# Shaping a nanobody against a Bdellovibrio Hpt domain-containing protein

The starting design is a nanobody that rests its three CDR loops and part of its framework against a mostly helical patch of its target, an Hpt domain-containing protein from Bdellovibrio sp. Every structure and outcome here is computed rather than measured, reflecting how a prediction model judges each variant's interface.

Target sequence: MSEKIDIPLDARLKYVERRKQDLADCRTAISKLDFKCLERVGHQIKGNATTFGFDELSTIAIEMENQALKKDVEKLKTTLKKFETYLARLK

Starting design: QVQLVESGGGLVQPRGSLRLSCAASGFTLSNYNGSWYRQAPGKEREMVSTISSDGGKINYSDSVKGRFTISRDNAKNTVYLHMNSLKPEDTAVYYCNAFNEYNLPWGQGTQVTVSS

This is the structural model for those sequences.
Amino acid sequence: MSEKIDIPLDARLKYVERRKQDLADCRTAISKLDFKCLERVGHQIKGNATTFGFDELSTIAIEMENQALKKDVEKLKTTLKKFETYLARLK
Amino acid sequence: QVQLVESGGGLVQPRGSLRLSCAASGFTLSNYNGSWYRQAPGKEREMVSTISSDGGKINYSDSVKGRFTISRDNAKNTVYLHMNSLKPEDTAVYYCNAFNEYNLPWGQGTQVTVSS
């Protein structure tokens, strides 16, 4: 029997706000060819998004981490657009 | 008016060399990172190489590392791709792009064909 753990509203809102900062950081990282930053952010979100009930965000983060490993700027920009669109839906 | 034009493609024998050029007009390329991509028939466009705006940071895909060299000449508003030790699998249309926080349009591409 699995138990669902409620995430307090303020913790959920704080989590989402932090991800908006991550999006901005990732856009800056692309412009500076800082693929390690993109890889790290993708890895971190992949690891924690499902805990906060954001399974689609975990999928986006997996894409981002893989594309950063391949240093594929065009795919990364597309994935960051998905990230932005997803965050906009959460308000 | 803002434009990137690739040139230097052609038919070449295996183990041959080519130098591709990407000339920018209508804007100052030194404000942008440069990149080369390629697309073979029936395949996705793939990253080949990137170069930072000042030339200080360069990346290559594993498939071309050691064989291709990206460079830029900001005084000539141009990015180059020097391709050595060409193989049939390098056959593709090669595209350049320039980017910073914003994208610029792709060029039309230049065909590279390595005969078997």

Numbering runs sequentially along each chain, without an antibody scheme. Residues belong to the binder unless marked as the target's.

N33, K57 and F99 gather around target L33, while N59 lies against target F35 and K71. From the framework, Y37 hydrogen-bonds to target D72 and the backbone of target V73 and E74, and E44 forms a salt bridge with target K75. In CDR3, N103 hydrogen-bonds to target K77.

Each variant is built from, and compared with, the parent sequence, meaning the best design so far.

## 1. N33H and E101G

What happens with histidine at 33 in CDR1 and glycine at 101 in CDR3?

Result: The variant scores far below the parent sequence. N33 touches target L33 and hydrogen-bonds to the backbone of target S31, a residue E101 only grazes. The variant has no reliable pose, so contacts cannot show which substitution is responsible.

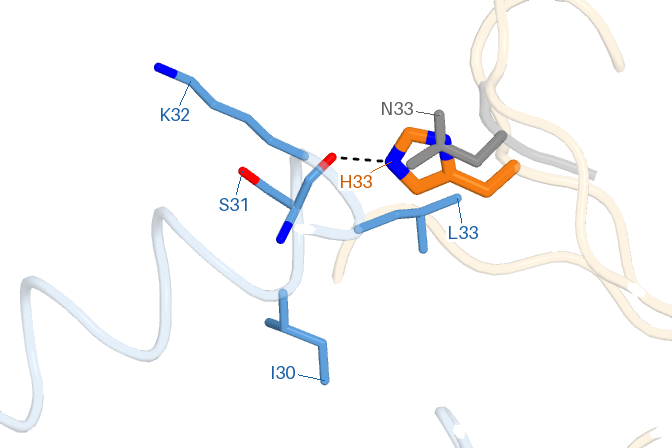
N33H beside target I30, S31, K32 and L33, with the old side chain gray, the new one orange and target residues blue. Dashes in these pictures mark polar contacts in a single prediction; the text goes by what most predictions agree on, which may be fewer bonds.

## 2. S52P and E101V

How do proline in CDR2 and valine in CDR3 fare?

Result: The calculation disfavors the pair. S52 and E101 only brush target L33 and S31, respectively, and the variant's placement is too uncertain to explain the decline.

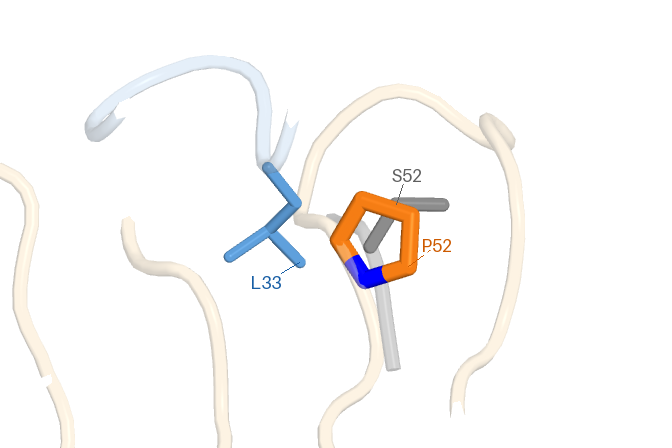
S52P near target L33.

## 3. N33F

What if position 33 alone changes, to phenylalanine?

Result: N33F is strongly disfavored. No dependable pose emerges, but a phenyl ring cannot reproduce asparagine's hydrogen bond to the backbone of target S31, which may explain the loss.

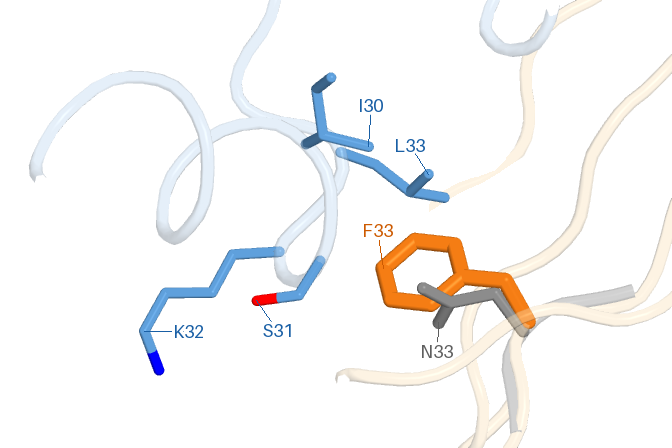
N33F laid onto the earlier design's pose, with target I30, S31, K32 and L33.

## 4. N103Q

Does lengthening this CDR3 amide by one carbon matter?

Result: The variant scores about level with the parent sequence and is not kept. Q103 loses the hydrogen bond to target K77, but that lysine gains contact with F99 and a bond to the N100 backbone, perhaps in compensation.

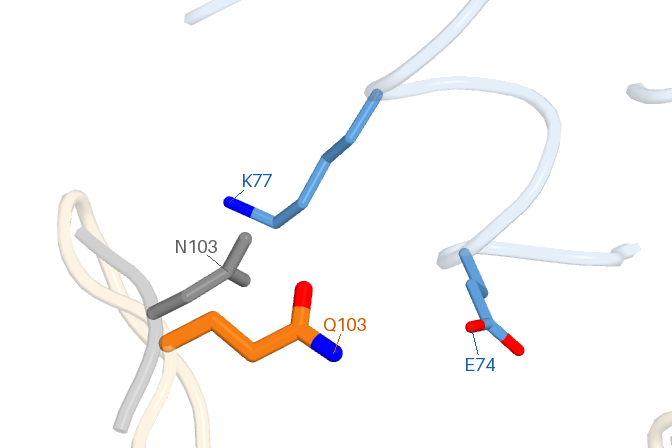
N103Q with target E74 and K77.

## 5. F99V and E101T

What do two small, branched side chains do in CDR3?

Result: They score far below the parent sequence. F99 covers target L33 and V73, whereas E101 is peripheral. Valine may be too short to replace the ring, though the paired change and an uncertain pose leave this unproven.

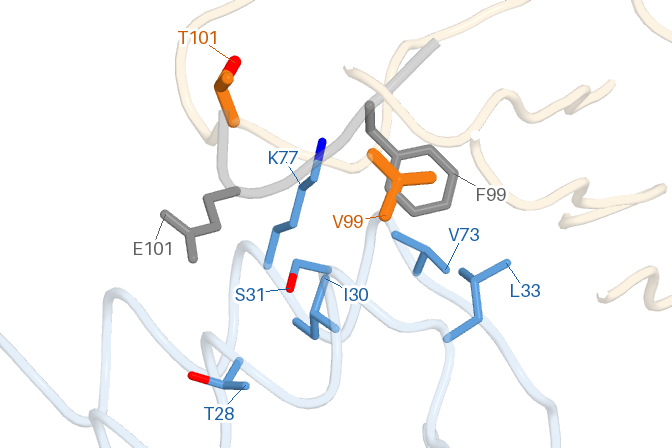
F99V and E101T with target T28, I30, S31, L33, V73 and K77.

## 6. N33V and N100H

How does valine at 33 combine with histidine at 100 in CDR3?

Result: The calculation heavily disfavors this variant and cannot place it reliably. N100 only skims target S31 and K77. All three variants lacking N33 fare badly, suggesting that its small amide suits the target backbone, although only N33F isolates the position.

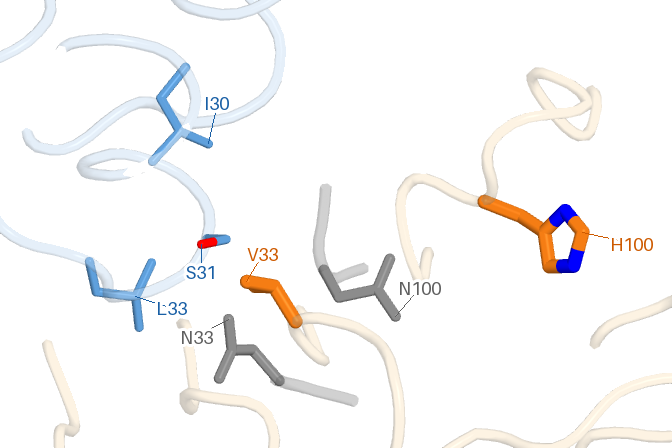
N33V and N100H with target I30, S31 and L33.

## 7. F99V and Y102V

What if both CDR3 aromatics become valine?

Result: The variant falls far below the parent sequence, with no trustworthy pose. Y102 hardly reaches target K77, so removing the F99 ring from target L33 and V73 seems the likelier cause.

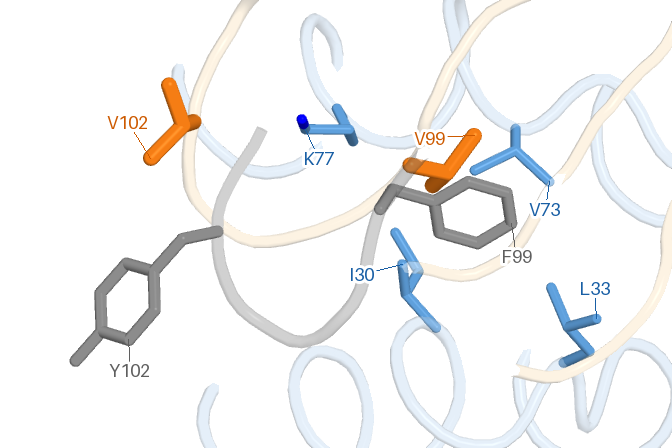
F99V and Y102V with target I30, L33, V73 and K77.

## 8. N59F

What comes of exchanging a CDR2 amide for an aromatic ring?

Result: N59F is favored and joins the parent sequence. It gives up a hydrogen bond to target K71, still rests against target F35 and K71, and now reaches target L33. F99 also gains contact with target K77. The target's leucine, phenylalanine and lysine stem offer a nonpolar surface, and covering it apparently outweighs the lost bond.

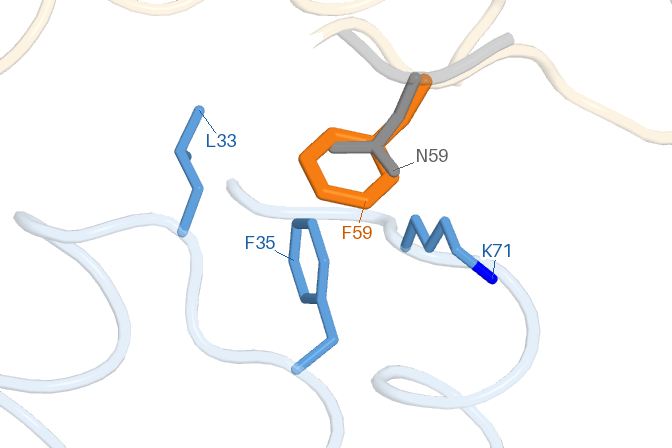
N59F with target L33, F35 and K71.

## 9. N103S and L104M

How does CDR3 respond to serine at 103 and methionine at 104?

Result: The variant scores far above the parent sequence, and both substitutions carry forward. S103 drops the hydrogen bond to target K77. Where L104 has no consistent contact, M104 lies across target V73, E74 and K77. F99 also reaches target I30, and E101 meets target R27. Methionine's flexible reach plausibly helps, but neither substitution is tested alone.

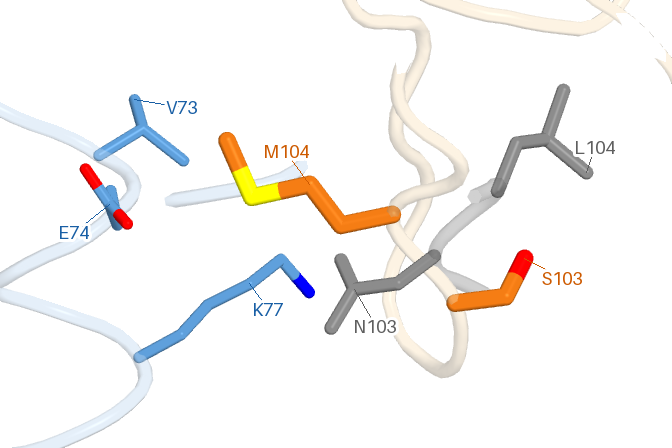
L104M and N103S with target V73, E74 and K77.

## 10. T50R

What does a long, positive side chain do at 50 in CDR2?

Result: T50R is strongly disfavored by the calculation. Arginine keeps threonine's contact with target L33, adds target V73 and bonds to the backbone of target K71. However, Y37 loses its hydrogen bonds to target D72, V73 and E74. The new contacts seem to displace a more valuable network.

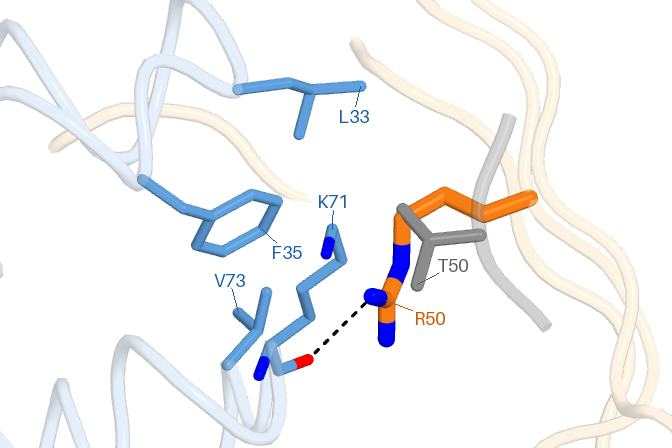
T50R with target L33, F35, K71 and V73.

## 11. S52I

What if the serine at 52 becomes a bulkier isoleucine?

Result: S52I scores below the parent sequence. Serine only grazes target L33, while isoleucine presses on target K32 and L33. Meanwhile, N33 loses target L33 and F99 loses target I30, suggesting that the added bulk unsettles other contacts.

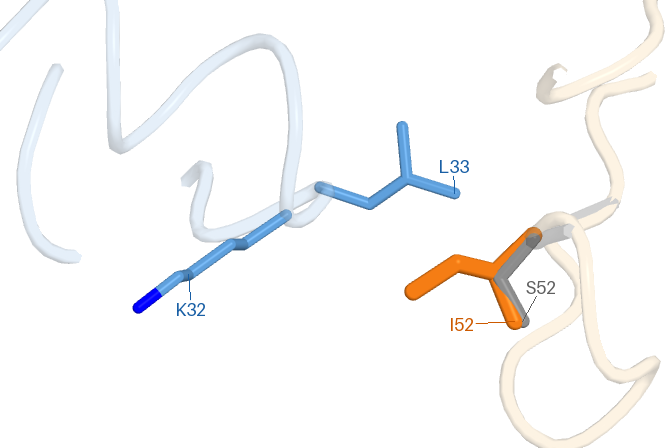
S52I with target K32 and L33.

## 12. F99Y

Does adding a hydroxyl to the ring at 99 make a difference?

Result: The calculation disfavors it. Tyrosine retains target L33, V73 and K77 but loses target I30, and E101 parts from target R27. A polar tip probably fits this largely nonpolar site less well.

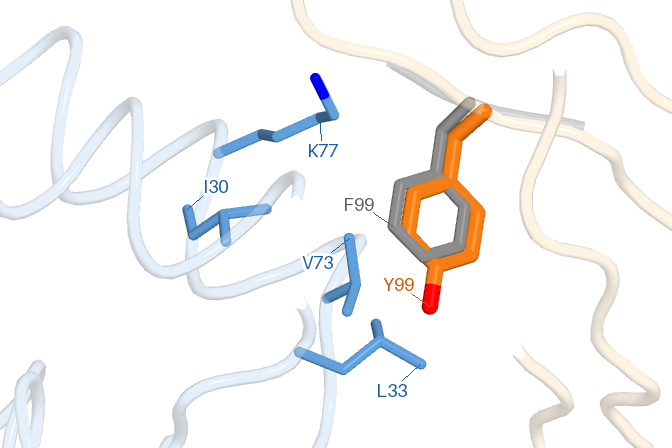
F99Y with target I30, L33, V73 and K77.

## 13. F59L and E101T

How do leucine at 59 and threonine at 101 perform together?

Result: They score far below the parent sequence. L59 touches the same target residues as F59, while T101 keeps a backbone bond to target K77 but loses target R27. The R45 salt bridge to target E74 and the M47 contact with target D72 disappear, and K57 shifts its hydrogen bond from the backbone of target K32 to that of target L33. These scattered changes cannot be assigned to either substitution.

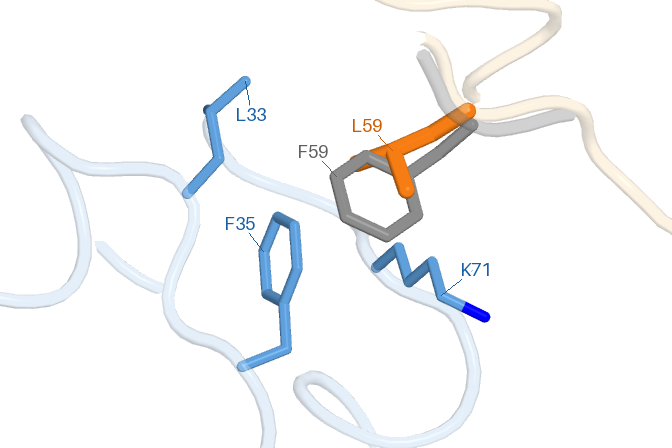
F59L with target L33, F35 and K71.

## 14. K57R and F59S

What follows from arginine at 57 and serine at 59 in CDR2?

Result: The pair is disfavored. R57 stays against target L33 but lacks lysine's bond to the backbone of target K32. S59 touches only target K71, and F99 loses target I30. Both the missing bond and reduced nonpolar coverage may contribute.

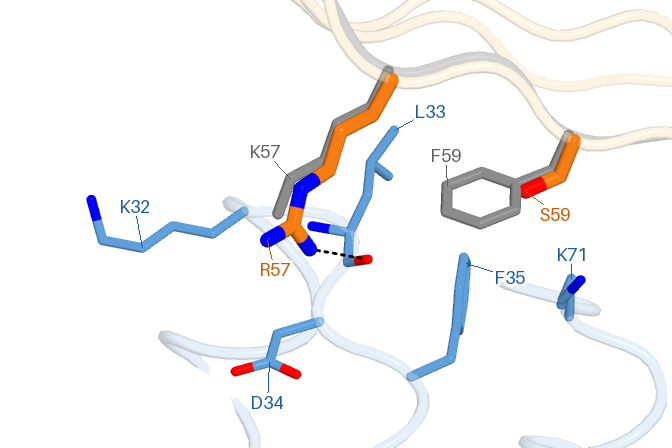
K57R and F59S with target K32, L33, D34, F35 and K71.

## 15. N100H and S103R

What happens when CDR3 takes histidine at 100 and arginine at 103?

Result: The variant lands far below the parent sequence. Position 100 trades its backbone bond to target K77 for contact with target S31. R103 forms a salt bridge with target E74 as R45 loses its own, so the arginines may compete. E101 also loses target R27, and M104 loses target V73.

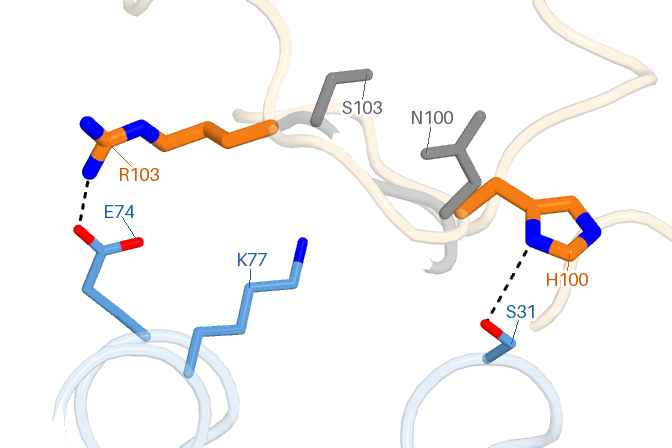
N100H and S103R with target S31, E74 and K77.

## 16. T50I and Y102T

What is the effect of isoleucine at 50 with threonine at 102?

Result: The calculation favors the pair, and both are kept. I50 extends threonine's contact with target L33 to target F35 and K71, though M47 loses target D72. Position 102 only skims target K77 either way. Fuller nonpolar packing at 50 is the likelier explanation, although no variant isolates it.

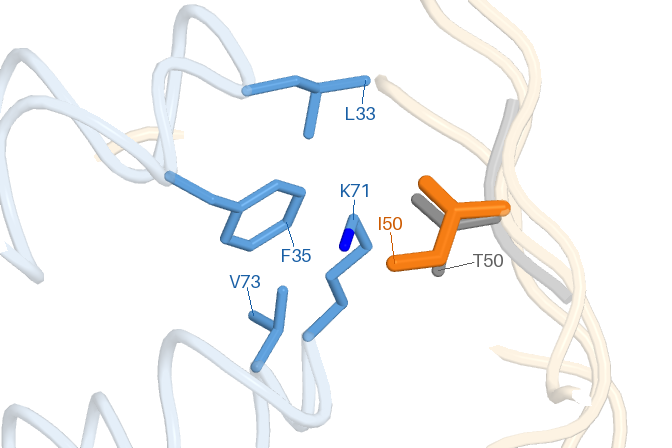
T50I with target L33, F35, K71 and V73.

## What this target wants

The best design overall carries T50I, N59F, Y102T, N103S and L104M. It scores far above the starting design, with a confidently predicted interface.

Final design: QVQLVESGGGLVQPRGSLRLSCAASGFTLSNYNGSWYRQAPGKEREMVSIISSDGGKIFYSDSVKGRFTISRDNAKNTVYLHMNSLKPEDTAVYYCNAFNETSMPWGQGTQVTVSS

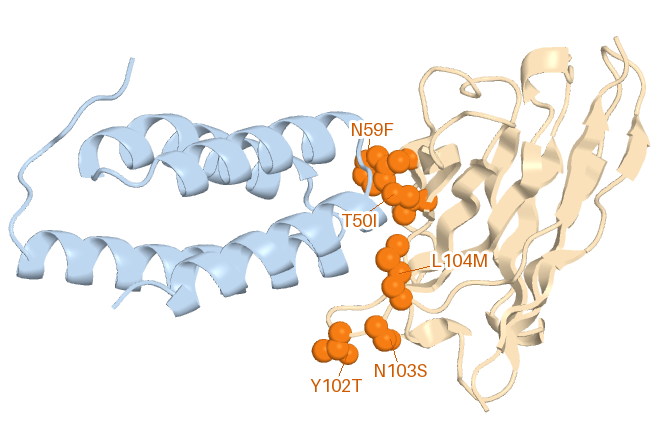
The whole final complex, with the target pale blue, the binder pale orange and side chains that differ from the start as orange spheres.

The predictions favor nonpolar coverage of two neighboring patches. Isoleucine at 50 and phenylalanine at 59 cover target L33, F35 and K71. Phenylalanine at 99 spans target I30, L33, V73 and K77, with methionine at 104 alongside on target V73, E74 and K77.

They also favor keeping the surrounding polar contacts. N33 and K57 bond to the backbone of target S31 and K32, Y37 anchors target D72 through E74, and E44 and R45 pair with target K75 and E74. The backbones of N100 and E101 hold target K77, and E101 also meets target R27, T28 and S31. Positions 102 and 103 accept small polar residues.

The calculation argues against replacing N33, shrinking or hydroxylating F99, adding bulk at 52, or placing arginine at 50. Variants that shrink F59, replace E101 or put arginine at 103 are also disfavored, though each carries a second substitution. Across these predictions, a new contact tends to help when the Y37 network and the packing around target L33 and V73 survive it.